# Mutating a minibinder against Beta-1-syntrophin

The target is Beta-1-syntrophin from Apocrita, possibly a single domain of it.

Target sequence: MKFNRDIFENIPRLVSSPARQNEAGSSSSGATQHAATFAVRVGTIDGVVTHHLRAETRRDLAAWARAIVQGCHAAAHSLREYTVRCTWQGKACQLVVNHEDGFALYVAGARGGGGNGVSPGSPPAPLWRRSFDKLKMSADDGARLLWLDFGGEDGEIELDLESCPKPIVFVLHNFLSAKIHRLGLSA

Starting binder: MSKINIPKLLEAVEDKKNKKVYYFIHFKPPGKGGPSMYFNVTSDELQETIDDLEEDLKYLKEKGDEEFEDIIKVLEKALEIFKELKKLQ

A model of the two together, with the target as the first chain:
Amino acid sequence: MKFNRDIFENIPRLVSSPARQNEAGSSSSGATQHAATFAVRVGTIDGVVTHHLRAETRRDLAAWARAIVQGCHAAAHSLREYTVRCTWQGKACQLVVNHEDGFALYVAGARGGGGNGVSPGSPPAPLWRRSFDKLKMSADDGARLLWLDFGGEDGEIELDLESCPKPIVFVLHNFLSAKIHRLGLSA
Amino acid sequence: MSKINIPKLLEAVEDKKNKKVYYFIHFKPPGKGGPSMYFNVTSDELQETIDDLEEDLKYLKEKGDEEFEDIIKVLEKALEIFKELKKLQ
């Protein structure tokens, strides 16, 4: 939760407009309005929080937007894994997401909750894995449900997060945004 | 820079080496953040995606449930966008 909040405070949703025509609500006399406003949206457990920011010029807006997006991409790259509890097909589970390894679903407690003192054995097996590159669509209901569609026979997976889906949705968005950025650099 | 447009954002990245384009479409409502949906589709998958969306829309429209009206509108807009992209190939 705390780690997710730090990442999500830097996940921007940029409202770009060549001309922000409304008055910014500045305390000044409101003379020349070259200032541009933008919003940084953060997916929190309480929903989406919007931080409204003001840049003095459109050029400054563009510079701030680039810096925030680059920071979000850097945070996505440094995030080793994101986990969330969920229910899948009536089973208590833990979803693990990593932009390199993709998605893995485990029965709750399977990933090392057992200190049985027996030989190490095989690592716990997930109920399923899905490659991040195979994610074709995702959707959330804004309340508790998350849908992931991997296409083909892997199909659509419905997860009941039993809590707000926006934190994981924004994490997924940042992973995709970072992927788009890397593809643009390599192309 | 890519623009976020409510309820959607469309981004396209060309991979010239493999002759592919990656399309990313994101639909978000404004404000607190109700339901959202996004698509991650490559140019090679456009026709399959179109076919799948048409099938999904047919199913949802045949049910006639008012609960699906917002989802139908999002899917219709997505279908329109993918058909436009297909014409550019």

All structures and outcomes here are computed predictions, not laboratory measurements.

## N40P

What does proline do in place of the binder's Asn40? Predicted binding is greatly reduced. Asn40, in the binder's third strand, makes a backbone hydrogen bond with the target's Lys136, whereas the mutant cannot be placed reliably. Proline lacks a backbone NH and fits strands poorly, so it probably disrupts this pairing.

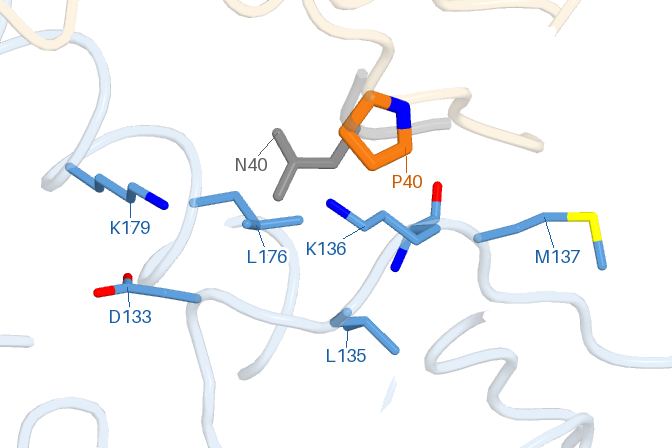
N40P laid onto the earlier pose, with the old side chain gray, the new one orange and target residues, including Leu135 and Lys136, blue. Only one of the repeated predictions is pictured each time, with dashes for its possible hydrogen bonds; the description keeps to bonds found in a majority of the models.

## K32G, G33N and M37R

How does the binder fare with K32G and G33N in a loop and M37R in its third strand? It ranks about the same, so the starting design stays. As the pose shifts, position 32 trades a backbone bond with the target's Val48 for one with Lys166, and binder Asn33 takes up Val48. Arg37 lies against the target's Met137 and Ala139, as methionine did.

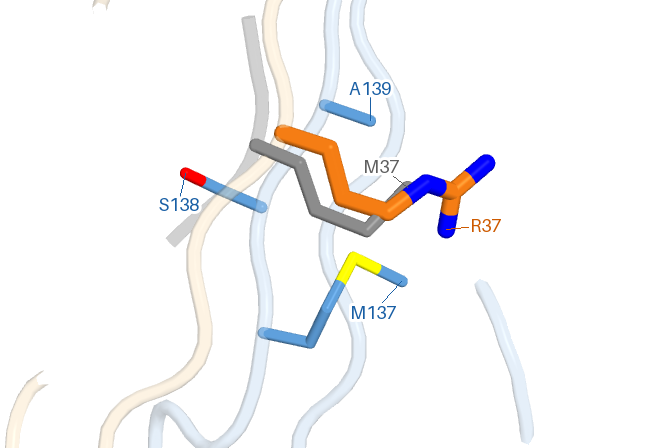
M37R beside target Met137, Ser138 and Ala139.

## G34Q and P35N

Do the loop mutations G34Q and P35N make a difference? Predicted binding is essentially unchanged, and neither is kept. Binder Gln34 retains glycine's backbone bond to the target's Lys166 and adds contacts with Gly47 and Val48. Asn35, like proline before it, rests on target Asp141. The pose differs, but the added contacts bring no evident gain.

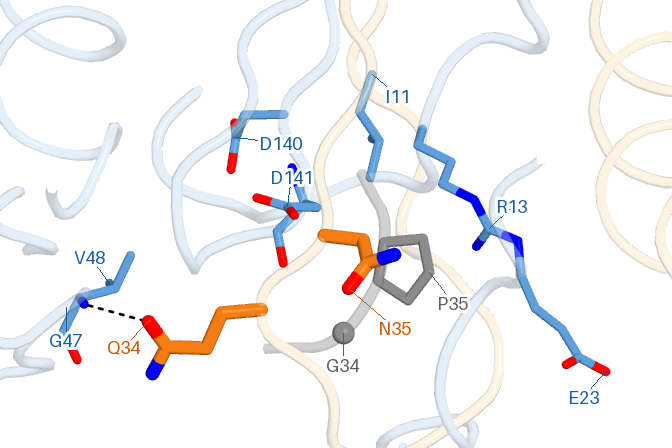
G34Q and P35N near target Gly47, Val48 and Asp141, with the old binder laid onto the new pose.

## Y22H and S36Y

What follows from Y22H and S36Y, in the binder's second and third strands? The mutant underperforms in silico. Tyr22 had leaned on the target's Leu183, and Ser36 had hydrogen-bonded to the target's Asp140. No dependable pose emerges, so weaker hydrophobic packing at 22 and crowding at 36 are only possible explanations.

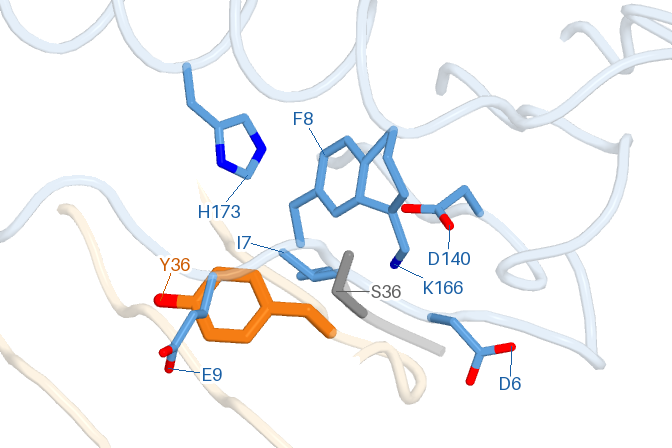
S36Y with target residues including Asp140, Lys166 and His173.

## D15V, K32G and M37E

Where does a mutant carrying D15V, K32G and M37E rank? It ranks worse than the starting design. Originally, binder Asp15 grazes target Ala187, Lys32 bonds with target Val48, and Met37 covers target Met137 and Ala139. The new arrangement is uncertain. Glutamate may suit that nonpolar patch poorly, though its effect is not isolated.

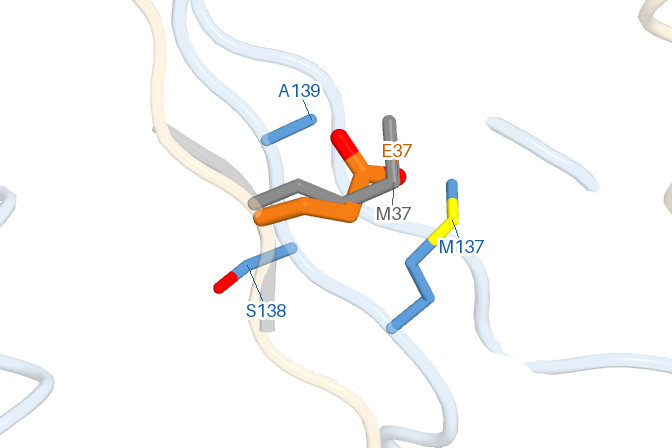
M37E with target Met137, Ser138 and Ala139.

## M37F

What if the binder's Met37 alone becomes phenylalanine? The ranking hardly moves, and methionine stays. In a shifted pose, the ring touches the target's Ala139 but gives up Met137. This strand position appears to accept another hydrophobic shape without benefiting from it.

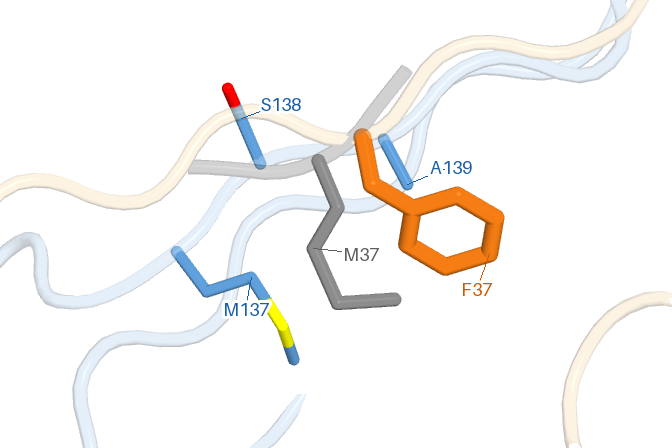
M37F next to target Met137, Ser138 and Ala139.

## D15E and S36F

How do D15E and S36F affect the binder? Together they reduce predicted binding. Asp15, in the first strand, hardly reaches the target, while Ser36 pairs with the backbone of target Asp140 and makes a further hydrogen bond to that residue. The mutant's placement is unclear. Both mutants with an aromatic residue at 36 lose ground, suggesting a need for something small and polar, although each carries a second mutation.

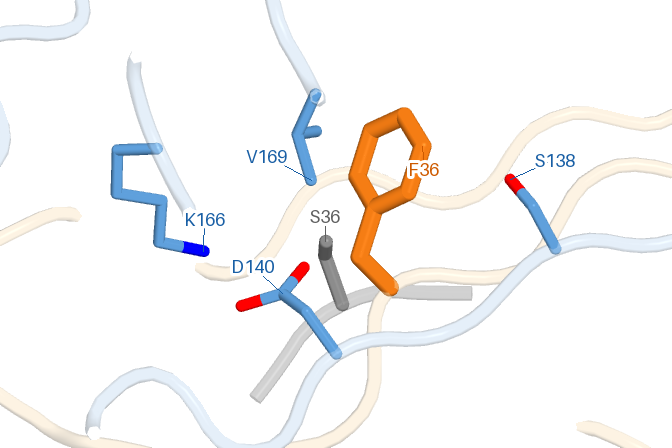
S36F laid onto the earlier pose, near target Ser138, Asp140, Lys166 and Val169.

## Y22V and F39E

What comes of combining the strand mutations Y22V and F39E? This mutant ranks worse. The binder's Tyr22 and Phe39 had packed against the target's Leu183 and Met137, respectively, and their replacements yield no trustworthy pose. Shortening one side chain and charging the other plausibly weakens hydrophobic contact, but either could be responsible.

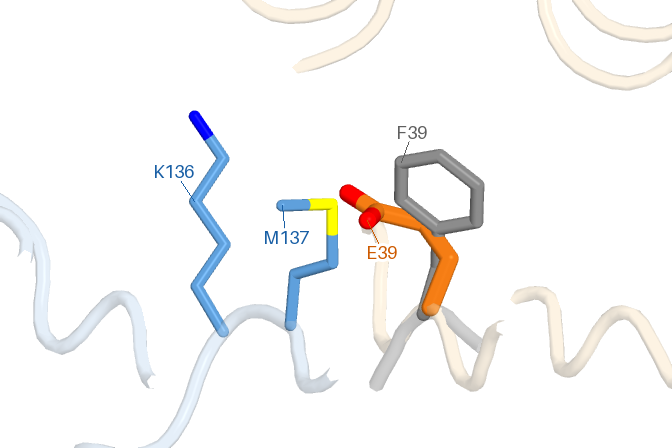
F39E beside target Lys136 and Met137.

## F24I and G33R

How does the design respond to F24I in the second strand and G33R in the loop? Predicted binding is reduced. Binder Phe24 had rested on Leu176 and Ile180 of a target helix, while Gly33 only brushed the target. With the new contacts unresolved, isoleucine may cover the helix less well, or arginine may disturb the loop.

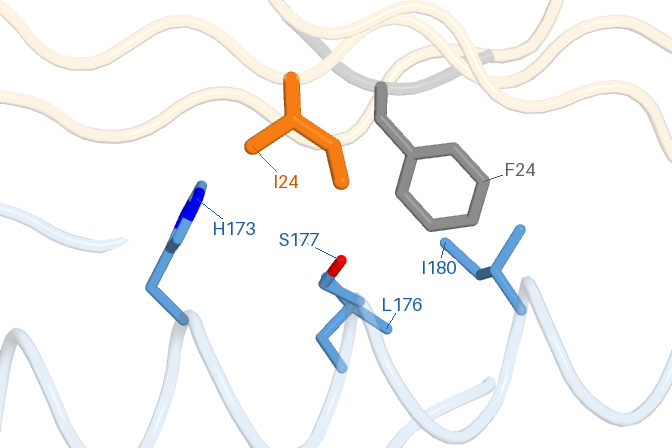
F24I with target His173, Leu176, Ser177 and Ile180.

## Y38F

What happens when Y38F removes a hydroxyl from the binder's third strand? Predicted binding is improved, making this the best design so far. Phe38 keeps the backbone bond to the target's Ser138 and the packing on Ser138 and Leu176, and now meets Leu172 in place of Leu135. These leucine-rich surroundings probably favor the less polar ring. The pose also shifts, and binder His26 gains a hydrogen bond to target His173.

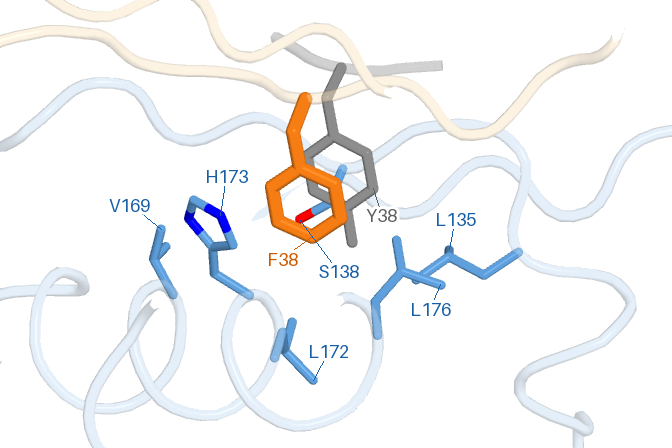
Y38F among target Leu135, Ser138, Leu172 and Leu176.

## E11W, G34Q and M37W

With Phe38 in place, what do E11W, G34Q and M37W do? The mutant ranks far worse. Beforehand, binder Glu11 has no stable partner, Gly34 bonds to target Lys166, and Met37 touches target Ala139. Afterwards no convincing complex is predicted. Bulky tryptophans may be hard to accommodate, but no single mutation can be blamed.

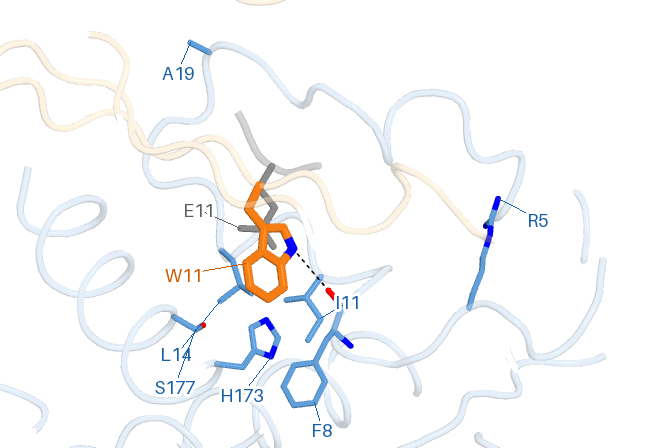
E11W with target residues including Phe8, Ile11, Leu14 and His173.

## F39N

What is the effect of asparagine in place of the binder's Phe39? It underperforms the best design so far in silico. Asn39 still contacts the target's Met137, in a shifted pose. A small polar amide is probably a poorer partner for methionine than a broad aromatic ring, even though the contact survives.

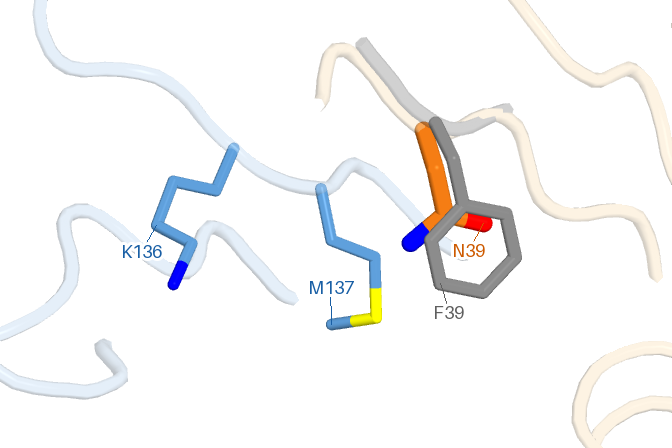
F39N next to target Lys136 and Met137.

## K28G

Does replacing the binder's Lys28 with glycine matter? Predicted binding stays about level, and the mutation is not kept. This loop lysine had touched the target's Arg41, bringing two positive charges together. Glycine removes both the repulsion and the packing, and binder His26 loses its hydrogen bond to target His173. These effects may cancel.

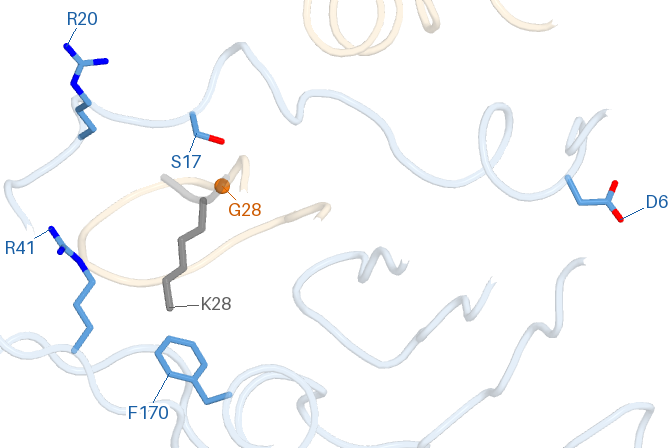
K28G with target residues including Asp6, Arg41 and Phe170.

## L9E, H26F and I71R

How do L9E in a loop, H26F in the second strand and I71R in the second helix act together? The mutant ranks far better and becomes the best design so far. Binder Phe26 gives up histidine's hydrogen bond but packs against both Val169 and His173 of the target. Where Ile71 only skimmed target Asp140, Arg71 forms a salt bridge with target Glu156. Glu9, like leucine before it, has no lasting contact.

The pose shifts too, bringing binder Pro29 against target Lys166 and separating the charges of binder Lys28 and target Arg41. Broader packing and the new charge pair are both plausible contributors, but their shares are unknown.

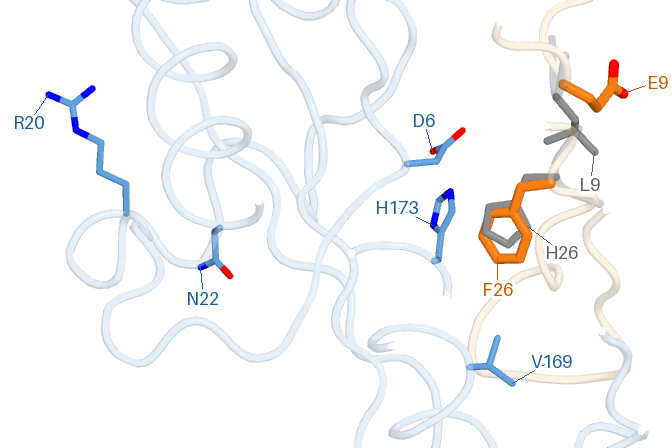
H26F and L9E with target residues including Arg20, Val169 and His173.

## E9V, F38H and E45G

What do E9V, F38H and E45G do to this design? They sharply reduce predicted binding. Binder His38 keeps the backbone bond to target Ser138 and adds another hydrogen bond, but leaves the target's Leu135, Leu172 and Leu176 for Val169 and His173. Binder Val9 scarcely reaches target Ile7, and Gly45 loses a marginal contact with target Lys136. Lost leucine packing seems the likeliest cause, although glycine could also destabilize the binder's first helix.

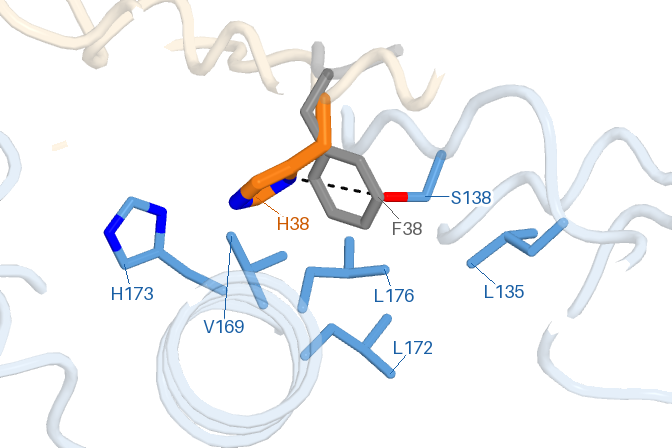
F38H among target Leu135, Ser138, Val169, Leu172, His173 and Leu176.

## F39D and R71K

Where does the pairing of F39D and R71K land? It ranks far below the best design so far. Binder Phe39 had covered target Met137, and Arg71 had paired with target Glu156; the mutant finds no well-defined pose. Lysine preserves the positive charge, so suspicion falls more on aspartate, in keeping with the other polar replacements at 39. A cost from lysine's shorter reach remains possible.

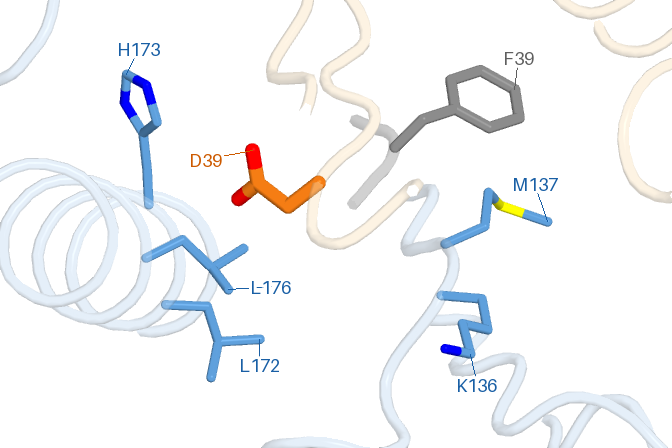
F39D laid onto the earlier pose, with target residues including Lys136 and Met137.

## K32G and G33N

What do K32G and G33N do with the binder's Met37 left intact? The mutant outperforms the best design so far in silico and replaces it. Position 32 again exchanges its backbone bond with target Val48 for one with Lys166. Binder Asn33 packs against target Val48 and hydrogen-bonds to its backbone, where glycine made only glancing contact. This seems to outweigh the loss of binder Pro29's contacts and of Ser36's bond to target Lys166.

The same pair was neutral alongside M37R. Other positions have changed since, so the difference cannot be assigned to that arginine alone.

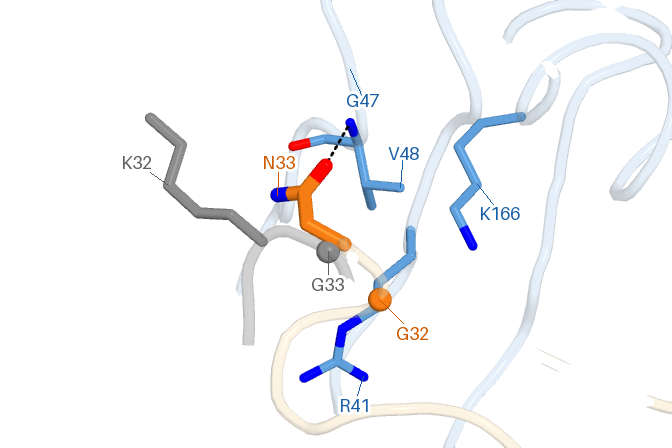
K32G and G33N near target Arg41, Gly47, Val48 and Lys166, with the old binder laid onto the new pose.

## A12P

How does the binder's first strand take A12P? The mutant ranks worse, so alanine stays. Neither residue holds a steady contact with the target. Elsewhere, binder Asp15 gains packing on target Leu183 and binder Lys28 a hydrogen bond to target His173, so the contacts do not explain the decline. Proline may strain the binder's own sheet.

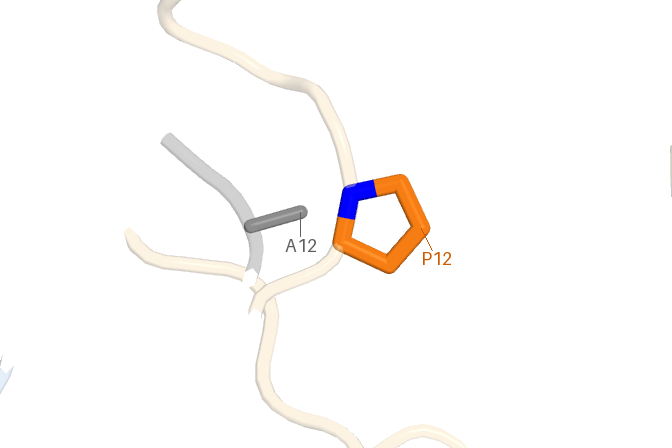
A12P, with no target residue close enough to be drawn.

## What this target wants from a binder

The best design overall carries L9E, H26F, K32G, G33N, Y38F and I71R. It ranks far better than the start, and its interface is predicted with confidence.

Final binder: MSKINIPKELEAVEDKKNKKVYYFIFFKPPGGNGPSMFFNVTSDELQETIDDLEEDLKYLKEKGDEEFEDRIKVLEKALEIFKELKKLQ

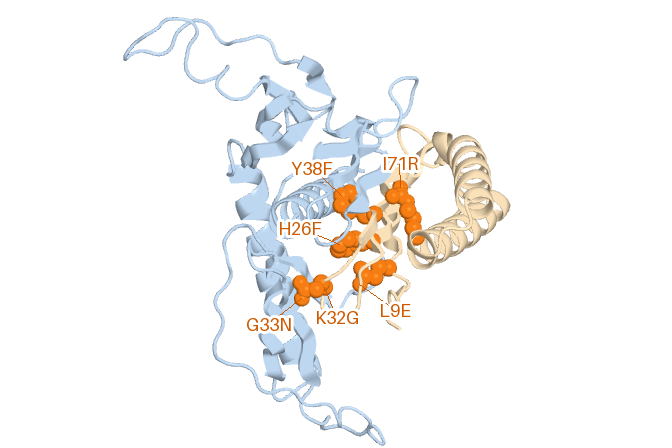
The whole final complex, with the target pale blue, the binder pale orange and side chains that differ from the start as orange spheres.

The predictions favor a binder strand paired with a target strand: binder Ser36, Phe38 and Asn40 make backbone bonds with target Asp140, Ser138 and Lys136, respectively. Single mutations support phenylalanine at 38, among the target's leucines, and at 39, against its Met137. Position 36 appears to suit a small polar residue, while 37 accepts methionine or phenylalanine.

Beside this strand, the favored design covers the target's helical surface with hydrophobic side chains. Binder Val13, Tyr22, Phe24 and Phe26 together meet target His173, Leu176, Ile180 and Leu183. Polar contacts complete the interface. A glycine-rich binder loop carrying Asn33 bonds to target Arg41, Val48 and Lys166, while binder Arg71 and Asp52 form salt bridges with target Glu156 and Lys136.

The predictions argue against proline at binder strand positions 12 and 40, and against polar or acidic residues at 39. Less certainly, because these came with other mutations, they disfavor aromatic residues at 36, glutamate or tryptophan at 37, histidine at 38, and smaller side chains at 22 and 24.